A tryptophan on a helix, with a leucine and a lysine nearby, is the landmark of this site on bacterial D-threitol dehydrogenase. Neighbouring loops add a mix of hydrophobic and charged side chains. The binder is a nanobody, and all structures and binding effects here come from computation, not measurement.

Target: MNGGAGMFDLSGRVAMITGGASGLGEAIAHGLAQQGAAVVLADRDADRLQKVSADLQQAGAQVSTVELDVTDRGGVDRAVTGVAEDQGCLDILVNSAGVVALDPVEQLPDEAWDRTLEINLSGTFAVCRAAGAQMKAQQHGRIINIASQAAHVALEHHAAYSASKSGLFGLTTSLARELGPYGVTANTISPTVVMTELGKKAWADPHGDAHKAEIPARRFAEPEEIAATAVFLASKEAAMVNGADLRVDGGFTIV

Starting nanobody: EVQLLESGGGEVQPGGSLRLSCAASGFTFSEYIMSWYRQAPGKQREWVSYIFRSGDTDYAESVKGRFTISRDNAKNTLYLQMSSLRAEDTAVYYCAKGPIYPYDGLSEFQISVWGQGTLVTVKP

This is the structural model for those sequences.
């Protein structure tokens, strides 16, 4: 009942966010920290990790960083174990690390396909496997995998990205089934275009306007709207949300 | 089939200027984020600049104010105008084809095609 701030209170929880140094992962880290979670930012970009960590510290958050390439299996195992040892637990995992290669399907290089799946799908699996073992032992956990509207509908030139993000649904439902008896939930979030600083620059043209017109809400999502969804999924109030995909796309994928 | 061919490298005195070009073929150039990277001897490749479809740009702090990225979509050509060159700008410069959309950010890992590079040497 009392958790400091009422519903969606994350005080005393430890969250690890892959891709936490930029874009959507950064926004999610801020949202979780605002609700009282200690956040561990995992990213490959050490300089950006320090900048994001400093911003969170200035806002009063308990934050630490781990330089991590999700394709390095030994590194993933050490990072997850290290978080659990240093923090005493690992309650929330957000997998936001990813890459995109957009080419016509008949022109997509083998290397781009392989890299996309290795990072977006295999890397997410490796982190989920290590965190899942920890959460099972703890009898508590929240796994949140960032998918995409491209996992639901075909967008031109998205073959590798769509395959990698669609694969997260199978991974997530398997985690939900197997870890559910141990008080662990696993879910996905499927956003539309998210207006990070990079997103604002990339979509400030007629293509962006045309895409907005296809969305019932007639706009792209704000990073804070995705962060709010992650906060809900991480909370005790979401205990019966398991194996679900929460679309945060303004209705794009239903039309 | 996708090709990026850089040119315009060479030797220059400190304080000098060079203009690099990158001829692109095999894809719809105007739809992609394009970028310049560089690699100094014995160092890791580092980001220099990128340019979005909209024409918006961004620069590494070490080159901000001295380098200007631009694109000519009609000629499928990317440019890097370099001025006030310093010894530390000596590197092989690479044209790089980025994504159409930066869903999960922009980094070296988002680059699908690299050019072969053009050497810029700033004399001591």

Introduced into the binder together, T57Q, K97H and Y103L lower the predicted affinity. In CDR3, His97 loses the lysine's salt bridge to target Asp103, and Leu103 gives up the tyrosine's hydrogen bond to target His158. These losses probably outweigh a new backbone hydrogen bond from CDR2's Gln57 to target Lys201.

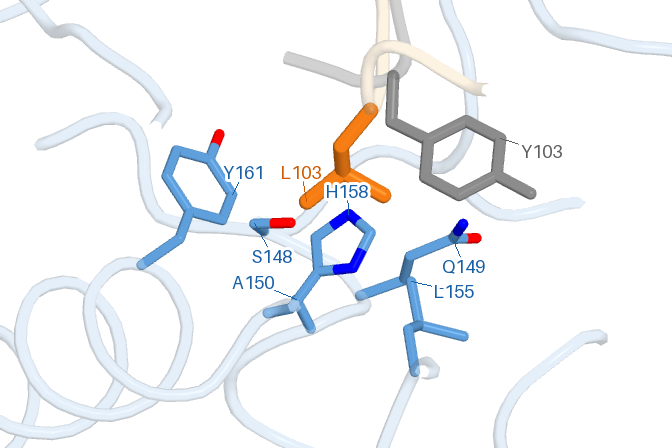
Y103L near target His158 and Tyr161, with the old binder overlaid on the new pose, the old side chain gray, the new one orange and target residues blue. The close-ups each come from a single predicted structure, whose polar contacts are dashed; the text follows the consensus of the predictions, so the two can differ.

With D58E in CDR2, the complex is predicted to hold about as well as before. Either acid forms a salt bridge with target Lys201, so the extra length seems to matter little. The starting design remains the running best.

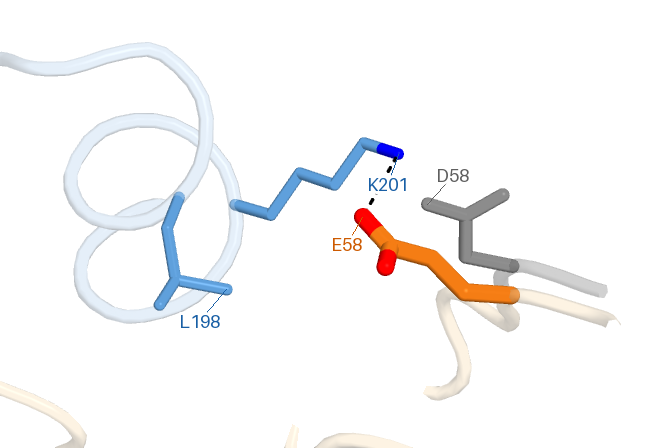
D58E beside target Leu198 and Lys201.

What I100W does to predicted binding is strengthen it. Isoleucine at this CDR3 position rests against target Leu102. Tryptophan keeps that contact, reaches target Glu156 and His157, and gains a backbone hydrogen bond with Leu102. The broad ring plausibly helps seat the loop, and this mutant becomes the running best.

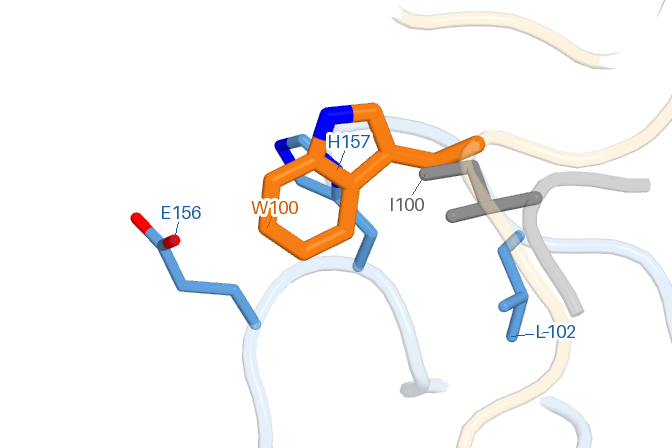
I100W with target Leu102, Glu156 and His157.

All told, the F52Q/Y103F mutant is expected to bind much more weakly. In CDR2, Phe52 lies across target Leu198, Lys201 and Ala202, a helix face that glutamine only grazes. Binder residue 103 makes only light contact with either ring in these models, so the loss at 52 is the likelier cause.

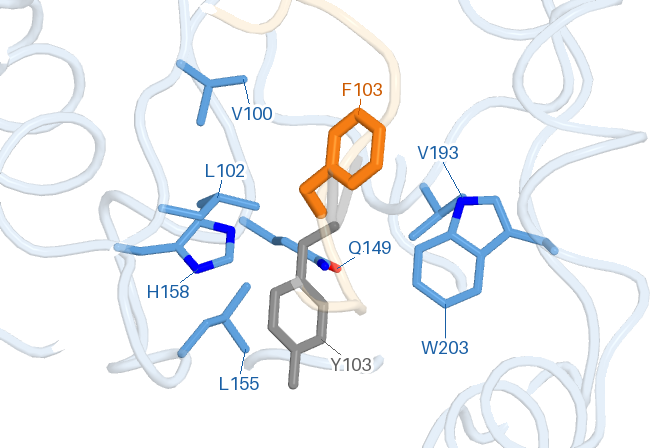
Y103F among target Val100, Leu102, His158 and Trp203.

The consequence of D104W with G105N is weaker computed binding. The binder's Asp104 hydrogen-bonds to target Ser148, Tyr161 and the Val194 backbone, whereas tryptophan leans on target Val100 instead. Binder Asn105 finds the target backbone at Thr192 and Val194, apparently without making up the difference.

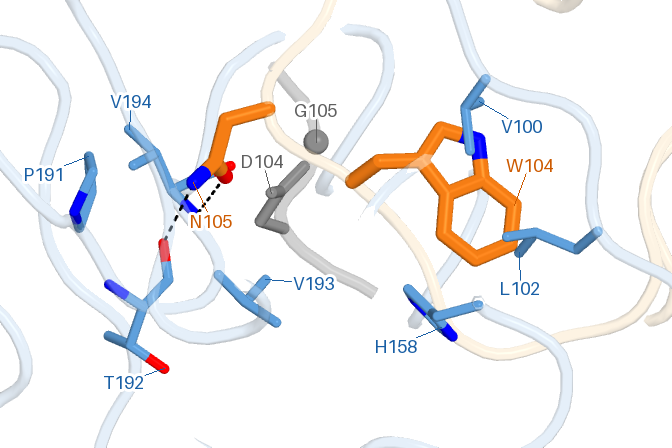
D104W and G105N near target Val100, Thr192 and Val194.

Put into the running best, F52S and S112F compromise the predicted affinity. Binder Ser52 has no lasting hold on the helix that phenylalanine covered. In CDR3, Phe112 gains packing on target Ala101, Glu111, Ala112 and Arg115 but forfeits serine's hydrogen bond to target Asp103. Either mutation could be responsible.

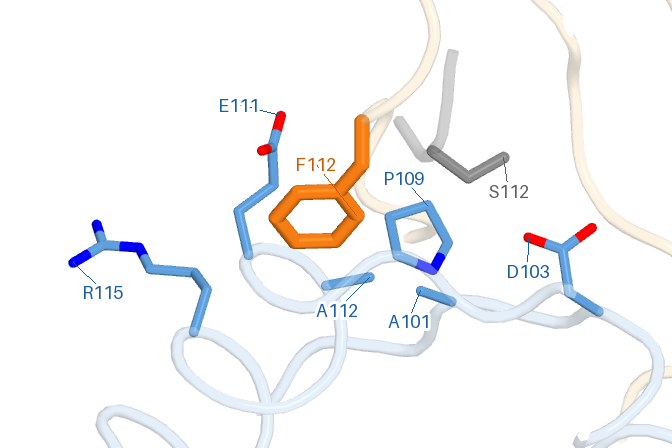
S112F with target Ala101, Asp103, Glu111 and Arg115.

Owing to Y101H and Q110D, the modelled complex strengthens. Binder Asp110 keeps glutamine's backbone pairing with target Val100 and adds a salt bridge to target Arg115, while binder His101 stays against target Trp203. The charge pair is an appealing explanation, though neither mutation is tested alone. Both carry forward alongside I100W.

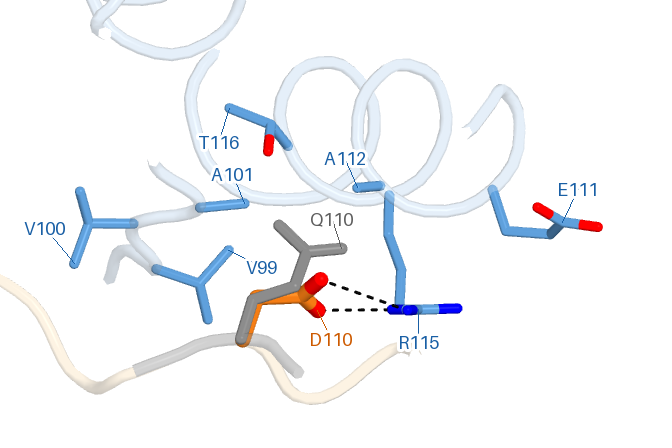
Q110D beside target Val99, Val100 and Arg115.

F109Q, on its own, sharply weakens predicted binding. This CDR3 phenylalanine covers target Val100, which glutamine hardly reaches, and binder Trp100 also loses its backbone bond to target Leu102. In this pose, the ring appears to help hold the loop down.

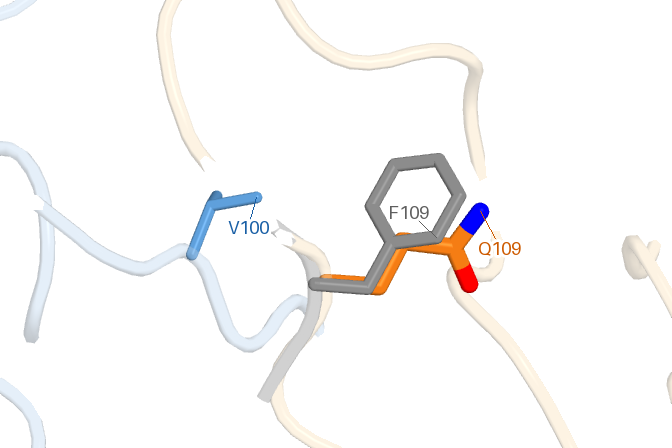
F109Q next to target Val100.

Taken as a whole, the W100P/E108Q/F109Q mutant is predicted to bind more strongly. The nanobody shifts, and its Gln109 now hydrogen-bonds to target Arg44 and lies against target Arg115 and Ile119. E108Q removes a negative charge close to target Asp43, while binder Pro100 still touches target Leu102, without the tryptophan's backbone bond.

The new pose probably explains why F109Q fits here after faring badly alone: glutamine now has a polar partner. All three mutations join the running best.

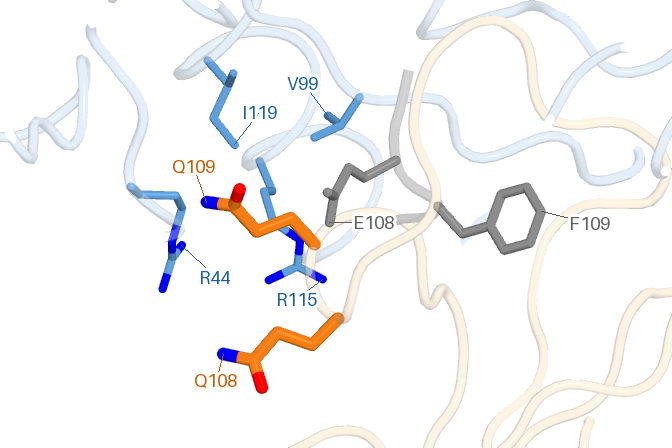
F109Q and E108Q near target Arg44, Arg115 and Ile119, with the old binder overlaid on the new pose.

The result of Q108W with D110M is greatly weakened binding in the model. Both bulkier residues gain packing, tryptophan on target Asp43 and Asp45, methionine around target Ala112 and Arg115. But the pose moves, and the binder loses hydrogen bonds from Tyr103 to target His158 and from Gly26 to target Gln107. The local gains seem to cost more elsewhere.

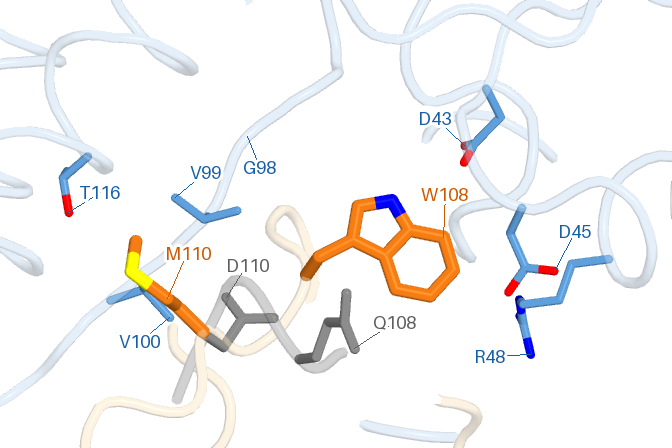
D110M and Q108W among target Asp43, Asp45, Val99 and Thr116.

Introduced together, D104P and L106H give a much lower predicted affinity. In the running best, binder Asp104 now hydrogen-bonds to target Ser22 and the Leu24 backbone, which proline's side chain cannot do. Binder His106 abandons leucine's hydrophobic contact with target Leu198, and the nanobody repositions.

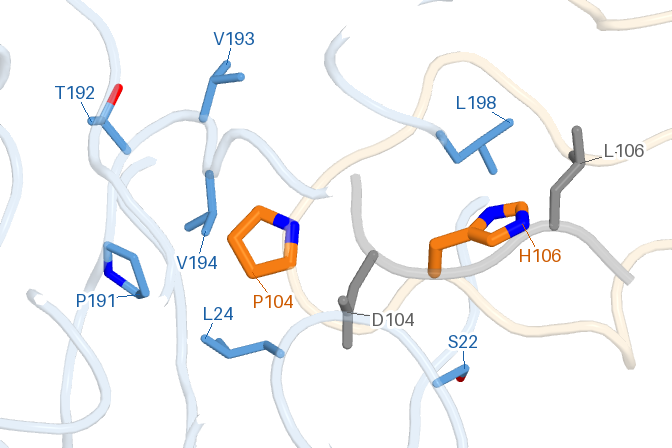
D104P and L106H near target Ser22, Leu24, Val194 and Leu198.

Owing to F52E and D104I, the complex is expected to weaken greatly. No reliable pose emerges, so there are no new contacts to interpret. Plausibly, it hurts to put a charge where a ring packed and a hydrocarbon where an acid accepted hydrogen bonds.

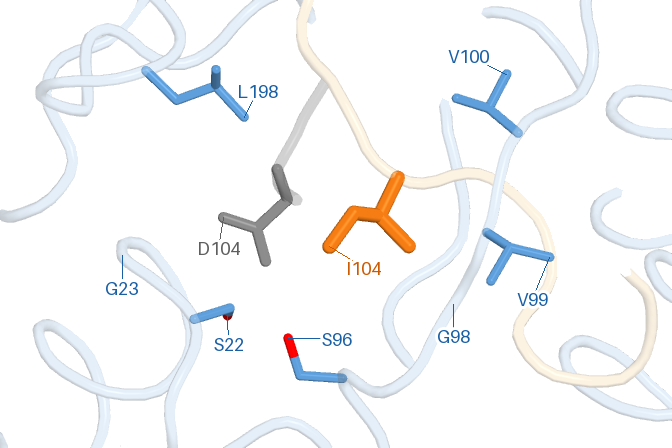
D104I near target Ser22, Gly23 and Ser96, with the mutant overlaid on the earlier pose.

What Y103F, D104M and S112N do to computed binding is weaken it severely. Binder Tyr103 now nests among target Val100, His158, Tyr161, Val193 and Trp203, hydrogen-bonding to the histidine, and phenylalanine retains only Tyr161. Binder Met104 loses the aspartate's hydrogen bonds. Binder Asn112 still bonds to target Asp103, so suspicion falls on the other two mutations.

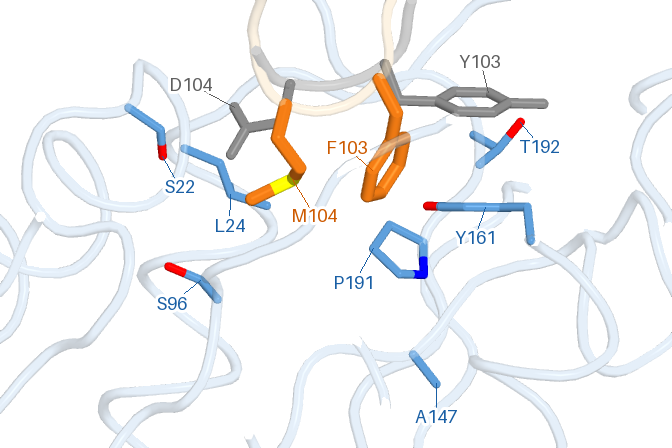
Y103F and D104M with target Ser22, Leu24, Ser96 and Tyr161.

All told, the P99V/L106I/D110T mutant is predicted to bind far more weakly. Binder Val99 and Thr110 stay on the same target loop as their predecessors, but Ile106 leaves target Leu198 for Leu24 and Val194. As the pose shifts, binder Tyr103 loses its bond to target His158 and its packing on Trp203. All three new residues are beta-branched, which may favor a different CDR3 shape.

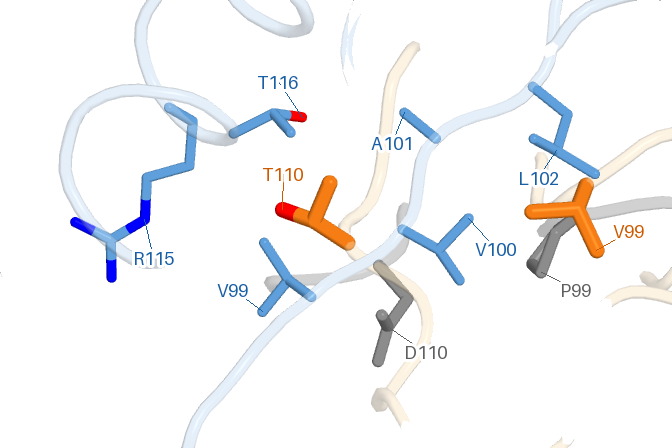
D110T and P99V along target Val99, Val100, Ala101 and Leu102.

The best design overall carries I100P, Y101H, E108Q, F109Q and Q110D relative to the start. Its predicted binding is far better, with moderate confidence in the modelled interface.

Final nanobody: EVQLLESGGGEVQPGGSLRLSCAASGFTFSEYIMSWYRQAPGKQREWVSYIFRSGDTDYAESVKGRFTISRDNAKNTLYLQMSSLRAEDTAVYYCAKGPPHPYDGLSQQDISVWGQGTLVTVKP

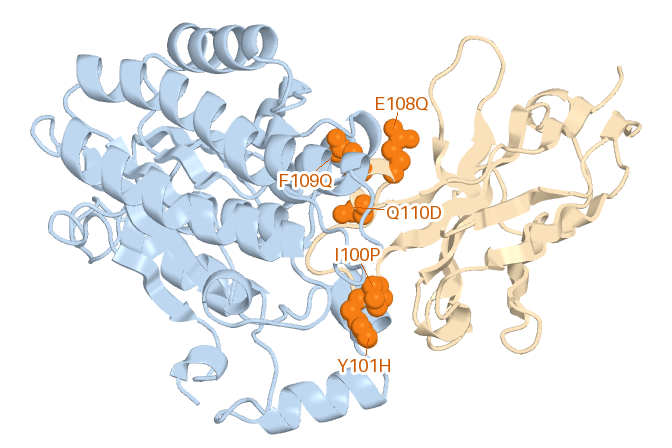
The whole final complex, with the target pale blue, the binder pale orange and side chains that differ from the start as orange spheres.

Against this target, the predictions favor a binder with Phe52 on the target's Leu198, Lys201 and Ala202 face, Leu106 on that same leucine, Tyr103 between target His158 and Trp203, and Asp104 accepting hydrogen bonds. Every mutant replacing one of these fares worse, though always with other mutations present. Around them, binder Arg53, Lys97 and an acid at 58 pair with target Asp205, Asp103 and Lys201, respectively.

Elsewhere in CDR3, the preference depends on the pose. Trp100 and Phe109 suit one arrangement, while Pro100, Gln108 and Gln109 together suit the better one, with His101 and Asp110 present in both. The predictions argue against polar residues at binder position 52, nonpolar ones at 104, removing the hydroxyl at 103, and added bulk that gains local packing while displacing the rest of the loop.